Reading a nanobody interface on a YdhG-like domain protein

An arginine just short of the target's C-terminus stood out at this site, lying against the nanobody's framework rather than only its loops. The target was a bacterial YdhG-like domain-containing protein.

Target sequence: MGRSRNTTDWTDASVDDFIAGQPSEKVRADSRALIELMSRITGEAPRMWGPTIVGFGSYHYRYASGREGDAPLAAFSPRRPELVIYVTPEALDAETMAGLGKHRATKACVYVKQLDDVNLDVLATLVERSISVAESTYPQDRS

Starting nanobody: QVQLVESGGGLVQPGRSLRLSCAASGYTGTIGKMAWYRQAPGKQRELVASIFLSGLTNYADSVKGRFTISRDNGKNTVYLQMNSLKPEDTAVYYCNVGFTSYWGQGTQVTVSS

Folding the sequences together gives this model.
């Protein structure tokens, strides 16, 4: 989404090494589960987006101001004490969020302490809706 | 390697229907998103419809109410039911899985008198 303003980009850093470096086994296991989920939804392998975000796929955005850039279609970051799931703000509908389980949310982020606290099917739907919003807002040329 | 085989195109008169299908093979596991795109001569390829594993669908405004996307998860196959076809729907139709840049040869749909 638009959280990556203009300097964050894909890196060659190892996702496996980044996850292995997380301090707890629960965070590492939850991160691997998010990788499986987001890879399945996007059909993309995980790649590091900047130093701390694991991203999947790419879309190009162009704001009314003329600013443009690329962002992952789906992304998360293990940030102690929580996992951050990045979503488009329009994907945060009340019914979906009521079914998600224990979380907190800001404009473009959903924070969960651990995946055991959430319904993974609802989380998958949230990620799907976020991608659909991005595609509807920014139609892509996939030549 | 992922392979996509589109079928079901043809030449039809305006107002008629066609059903496209696309089988995906070589894909490990369940495909999360399947989609149809189309490309008319001289134009960029555009999204027509998409469907996620959850059943969530999206449609281009130009086809809403006329086209229906569906999928068979057991066969990794996506379908596009195209009703009330118009000359503007003339294009090569491609399926896509995930957000990959892999494209098959597509299937031609021509709507003309």
């Amino acid at each position: 989404m638009g959280r990556s303003r203009n300097t964050t980009d894909w890196t060659d850093a190892s996702v496996d090494d980044f996850i292995a470096g997380q301090p707890s086994e629960k965070v590492r296991a939850d991160s691997r589960a998010l990788i499986e989920l987001m890879s399945r939804i996007t059909g993309e392998a995980p790649r590091m987006w900047g130093p701390t975000i694991v991203g999947f796929g790419s879309y190009h955005y162009r704001y009314a101001s003329g600013r443009e850039g690329d962002a992952p279609l789906a992304a998360f970051s293990p940030r102690r004490p929580e996992l951050v799931i990045y979503v488009t703000p329009e994907a945060l509908d009340a019914e979906t969020m009521a079914g998600l389980g224990k979380h907190r949310a800001t404009k473009a982020c959903v924070y969960v302490k651990q995946l055991d606290d959430v319904n993974l099917d609802v989380l998958a739907t949230l990620v799907e809706r976020s991608i659909s919003v991005a595609e509807s807002t920014y139609p892509q040329d996939r030549s | 390697q992922v392979q996509l085989v589109e079928s079901g195109g043809g030449l039809v008169q305006p107002g008629r229907s066609l059903r496209l299908s696309c089988a995906a093979s070589g894909y490990t596991g369940t495909i999360g998103k399947m989609a149809w795109y189309r490309q008319a001569p001289g134009k960029q390829r555009e999204l027509v419809a998409s469907i996620f594993l959850s059943g969530l669908t999206n449609y281009a405004d130009s086809v809403k109410g006329r086209f229906t996307i569906s999928r068979d998860n057991g066969k990794n196959t996506v379908y596009l039911q195209m009703n009330s076809l118009k000359p503007e729907d003339t294009a090569v139709y491609y399926c896509n899985v995930g957000f990959t840049s892999y494209w098959g040869q597509g299937t031609q749909v021509t709507v003309s008198s």

Every structure and outcome here was computed, and none was measured at the bench. Numbering runs sequentially along each chain, without an antibody scheme.

That arginine, target Arg142, initially met binder Tyr37, Arg45, Phe99 and Trp103, while CDR2 lay along the target helix bearing Glu128. Each mutation was made in the parent, meaning the best design so far, and compared with it.

Trial 1. Ser54Asn, in CDR2, gave a much lower predicted affinity. The serine had hydrogen-bonded to target Glu128, whereas the variant could not be placed reliably. Asparagine can donate hydrogen bonds too, so its extra bulk or different geometry may have been the problem.

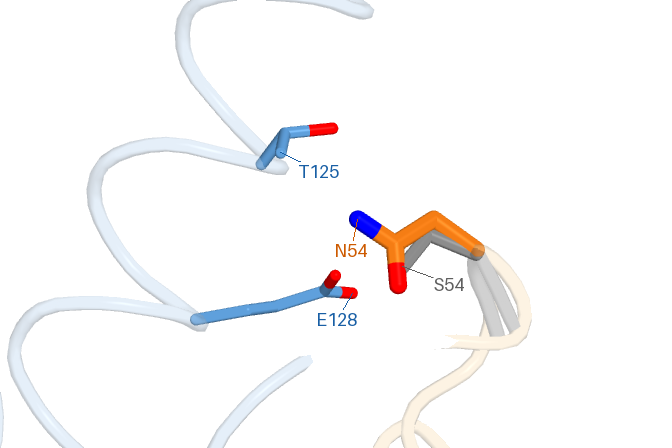
Ser54Asn overlaid on the parent's pose near target Thr125 and Glu128, with the old side chain gray, the new one orange and target residues blue. Throughout, dashed lines are the polar contacts of just the one model drawn; the discussion ignores those that don't recur across predictions.

Trial 2. Leu56Ile, in CDR2, was expected to be a much stronger binder and became the parent. Leucine had rested against target Glu128 and Arg129, and isoleucine kept only Arg129. Elsewhere, binder Thr30 reached target Arg40, and binder Arg45 gained packing and a backbone hydrogen bond with target Ser143. The β-branched side chain perhaps let the whole nanobody settle differently.

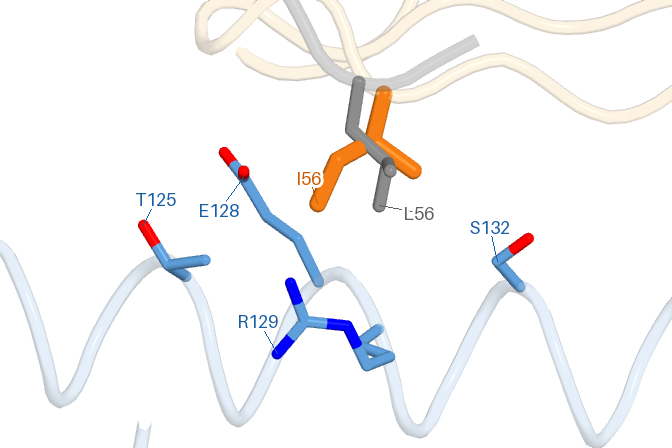
Leu56Ile beside target Glu128, Arg129 and Ser132.

Trial 3. Lys33Arg, in CDR1, raised predicted affinity and was carried forward. Both residues formed a salt bridge with target Glu135, so the contacts alone did not explain the gain. Arginine's flat guanidinium group may have engaged the carboxylate better.

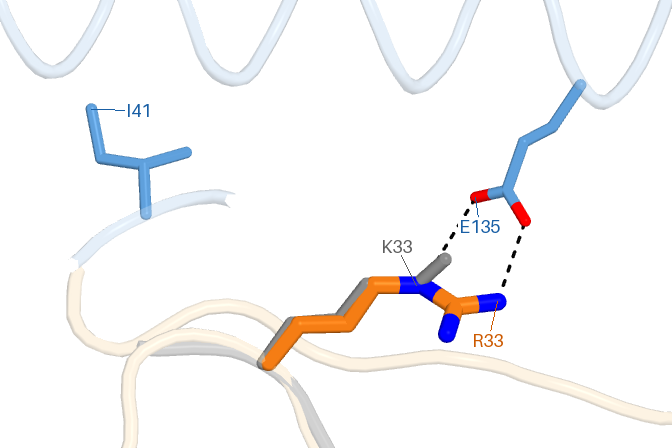
Lys33Arg with target Ile41 and Glu135.

Trial 4. With Phe52Leu, in CDR2, predicted affinity fell sharply. The ring had lain against target Ile41, Glu128 and Ile131, and no dependable binding mode emerged with leucine. A smaller aliphatic group probably covered this largely hydrophobic patch less well.

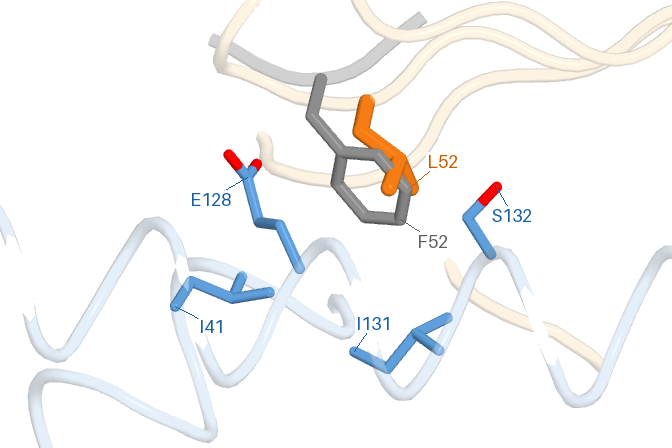
Phe52Leu among target Ile41, Glu128, Ile131 and Ser132.

Trial 5. Gly98Tyr, in CDR3, was expected to be a far weaker binder. Glycine had only grazed target Thr42 and Gly43. Tyrosine pressed against Gly43, but binder Gly32 lost its backbone hydrogen bond to target Arg40, and binder Gln44 came off target Asp141. The ring plausibly wedged the surfaces apart.

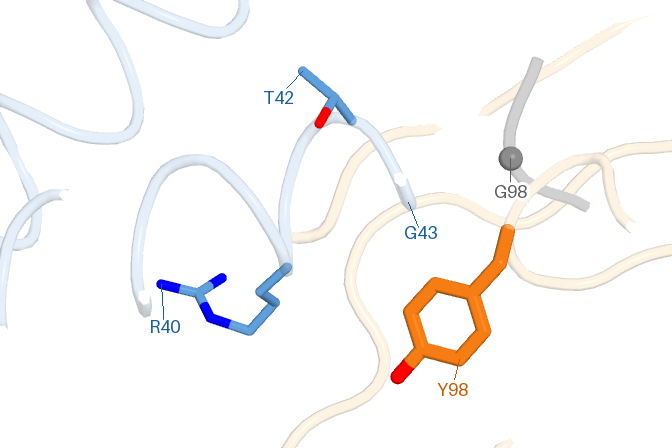
Gly98Tyr near target Arg40, Thr42 and Gly43.

Trial 6. Ser50Thr, in CDR2, left predicted affinity about the same, so serine stayed. Its hydrogen bond to target Glu135 dwindled to a marginal contact with threonine, suggesting that this bond contributed little.

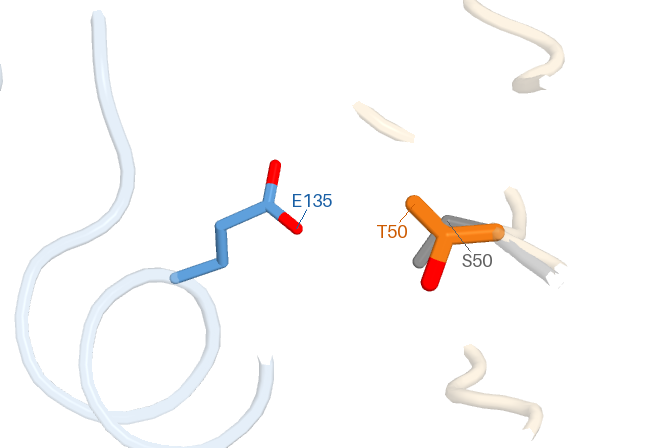
Ser50Thr next to target Glu135.

Trial 7. Phe99Ile, in CDR3, was expected to be a stronger binder and became the new parent. Phenylalanine had touched target Thr42, Leu73, Ile131, Glu135 and Arg142. Isoleucine kept Thr42 and Leu73, added Glu44, and hydrogen-bonded through its backbone to Glu44 and the Thr42 backbone. Binder Thr100 also came to rest against target Arg142. The smaller side chain seemingly let CDR3 lie closer to the target's loop.

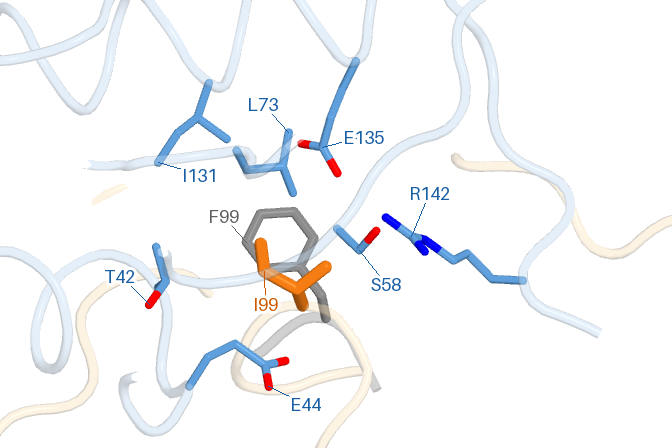
Phe99Ile with target Thr42, Glu44, Leu73, Ile131, Glu135 and Arg142.

Trial 8. For Arg33Tyr, in CDR1, predicted affinity was far lower. Arginine had held the salt bridge to target Glu135 and, in this parent, a backbone hydrogen bond with target Ile41. The variant's placement was uncertain, but a neutral ring could not have replaced the ion pair.

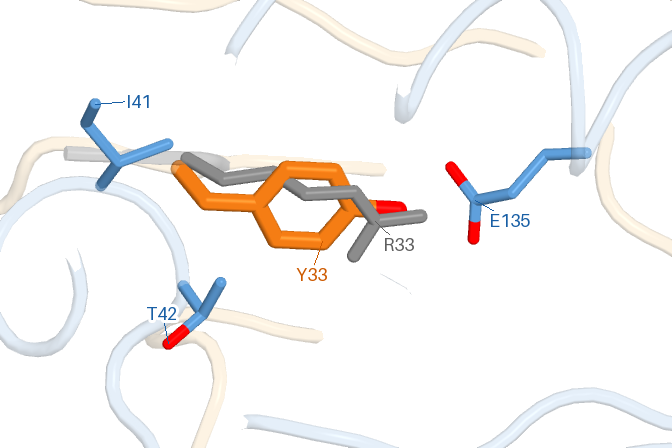
Arg33Tyr overlaid on the parent's pose near target Ile41, Thr42 and Glu135.

Trial 9. Ser54Asp, in CDR2, was expected to be a much weaker binder. The hydrogen bond to target Glu128 gave way to neighboring negative charges. Binder Ile56 shifted from target Arg129 to Thr125, while binder Arg45 and Ser101 lost hydrogen bonds to the backbones of target Arg142 and Gly43, respectively. Repulsion probably contributed, but neutral asparagine had also fared badly, pointing to a need for serine's compact hydroxyl.

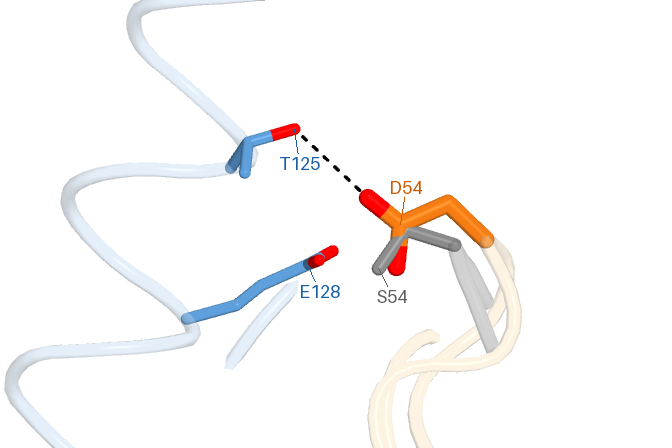
Ser54Asp near target Thr125 and Glu128.

Trial 10. Leu53Glu, in CDR2, made no real difference to predicted affinity and was not kept. Leucine had brushed target Arg40 and Glu128. Glutamate formed a salt bridge with Arg40, but binder Ile56 lost contact with target Arg129, so the changes may have canceled out.

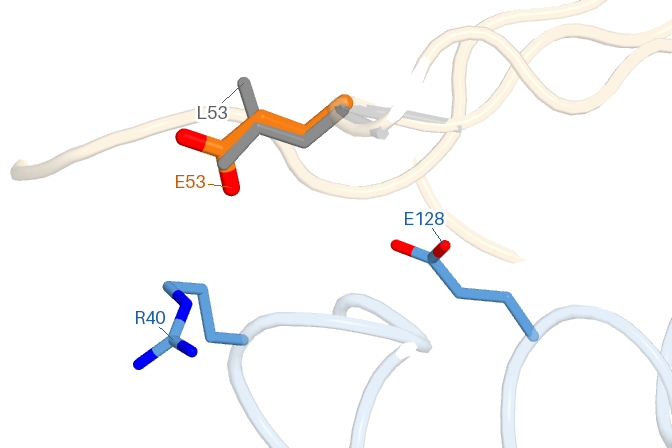
Leu53Glu with target Arg40 and Glu128.

Trial 11. After Gly32Arg, in CDR1, predicted affinity was essentially unchanged, and glycine remained. Arginine traded the backbone hydrogen bond with target Arg40 for packing against Arg40 and Ile41 and a salt bridge with target Glu128. Binder Tyr27 and Thr28 now reached Arg40, and binder Thr30 switched from packing against it to hydrogen bonding. However, binder Ile99 lost its bond to target Glu44, and the rearrangement brought no apparent net benefit.

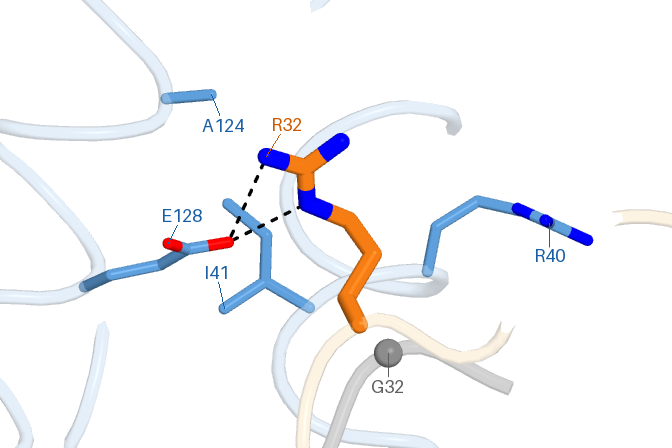
Gly32Arg among target Arg40, Ile41 and Glu128.

Trial 12. Thr100Gln, in CDR3, was expected to bind about as well as the parent, which was retained. Threonine had hydrogen-bonded to target Glu44 through both backbone and side chain, and leaned on target Arg142. The longer glutamine kept the backbone bond and hydrogen-bonded to Arg142 and the backbone of target Ser58. Binder Ser101 gained a backbone bond to Glu44 but lost target Gly43, and binder Arg45 lost its backbone pairing with Arg142. It looked like an even exchange.

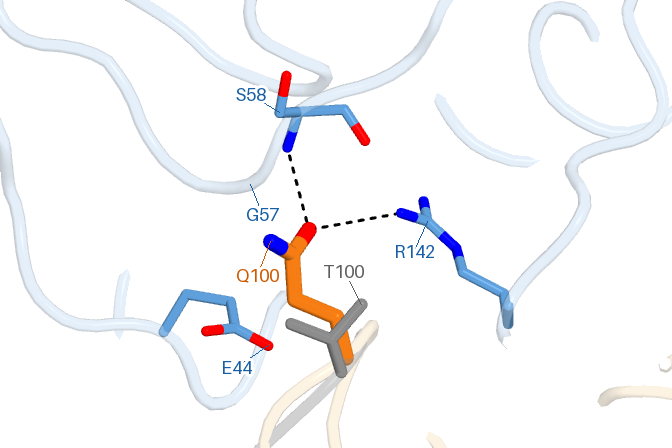
Thr100Gln with target Glu44, Ser58 and Arg142.

Trial 13. Ser101Asn, in CDR3, held predicted affinity roughly level and was set aside. Serine had hydrogen-bonded to target Glu44 and the Gly43 backbone, whereas asparagine merely skimmed that loop. Binder Arg45 and Ile99 also lost backbone bonds to target Arg142 and Glu44, respectively. Why these losses cost so little was unclear.

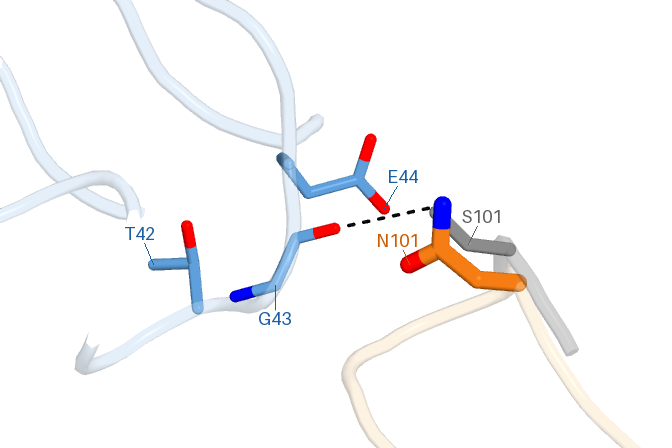
Ser101Asn beside target Thr42, Gly43 and Glu44.

Trial 14. Arg33Met, in CDR1, lowered predicted affinity greatly. Methionine is long and flexible but cannot form arginine's salt bridge to target Glu135, and the modelled complex was unreliable. Length without charge was apparently insufficient.

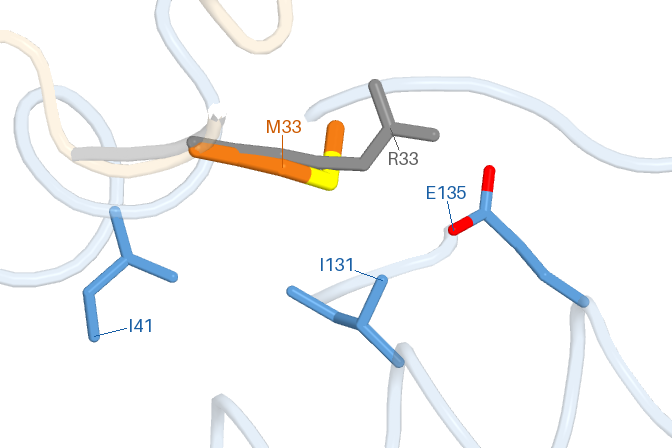
Arg33Met overlaid on the parent's pose near target Ile41, Ile131 and Glu135.

Trial 15. Arg33Leu, in CDR1, was expected to be a far weaker binder. Leucine offered target Glu135 no counter-charge, and no trustworthy pose resulted. With aromatic, flexible and branched neutral residues all faring poorly, positive charge was the likeliest requirement here.

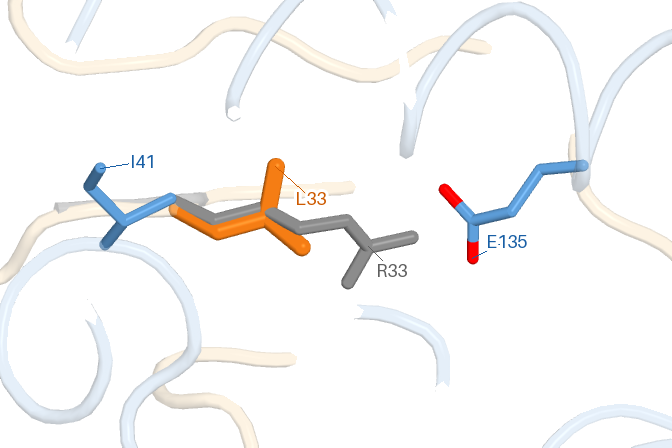
Arg33Leu overlaid on the parent's pose near target Ile41 and Glu135.

The best design was the one from trial 7, carrying Lys33Arg, Leu56Ile and Phe99Ile. Its interface was modelled confidently, and its predicted affinity was far higher than the starting nanobody's.

Final nanobody: QVQLVESGGGLVQPGRSLRLSCAASGYTGTIGRMAWYRQAPGKQRELVASIFLSGITNYADSVKGRFTISRDNGKNTVYLQMNSLKPEDTAVYYCNVGITSYWGQGTQVTVSS

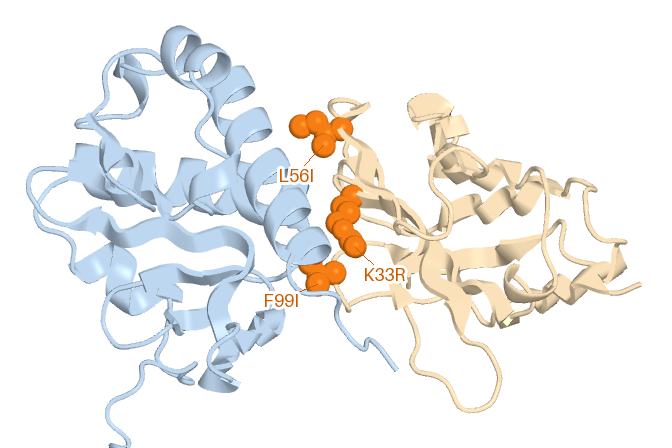
The whole final complex, with the target pale blue, the binder pale orange and side chains that differ from the start as orange spheres.

For this target, the predictions favored a positive charge, preferably arginine, at binder position 33 opposite target Glu135. They also favored phenylalanine at binder 52 over target Ile41 and Ile131, and serine at binder 54 facing target Glu128. Isoleucine was preferred at binder 56, against target Arg129, and at binder 99, against target Thr42 and Leu73. Framework residues Tyr37, Gln39, Gln44, Arg45 and Trp103 held the target's tail around Arg142, although none was varied.

On the binder, the predictions argued against neutral residues at 33, leucine at 52, asparagine or aspartate at 54, and a bulky ring at 98. Positions 32, 50, 53, 100 and 101 tolerated the mutations tried, but new salt bridges or hydrogen bonds there brought no predicted gain when other contacts were lost.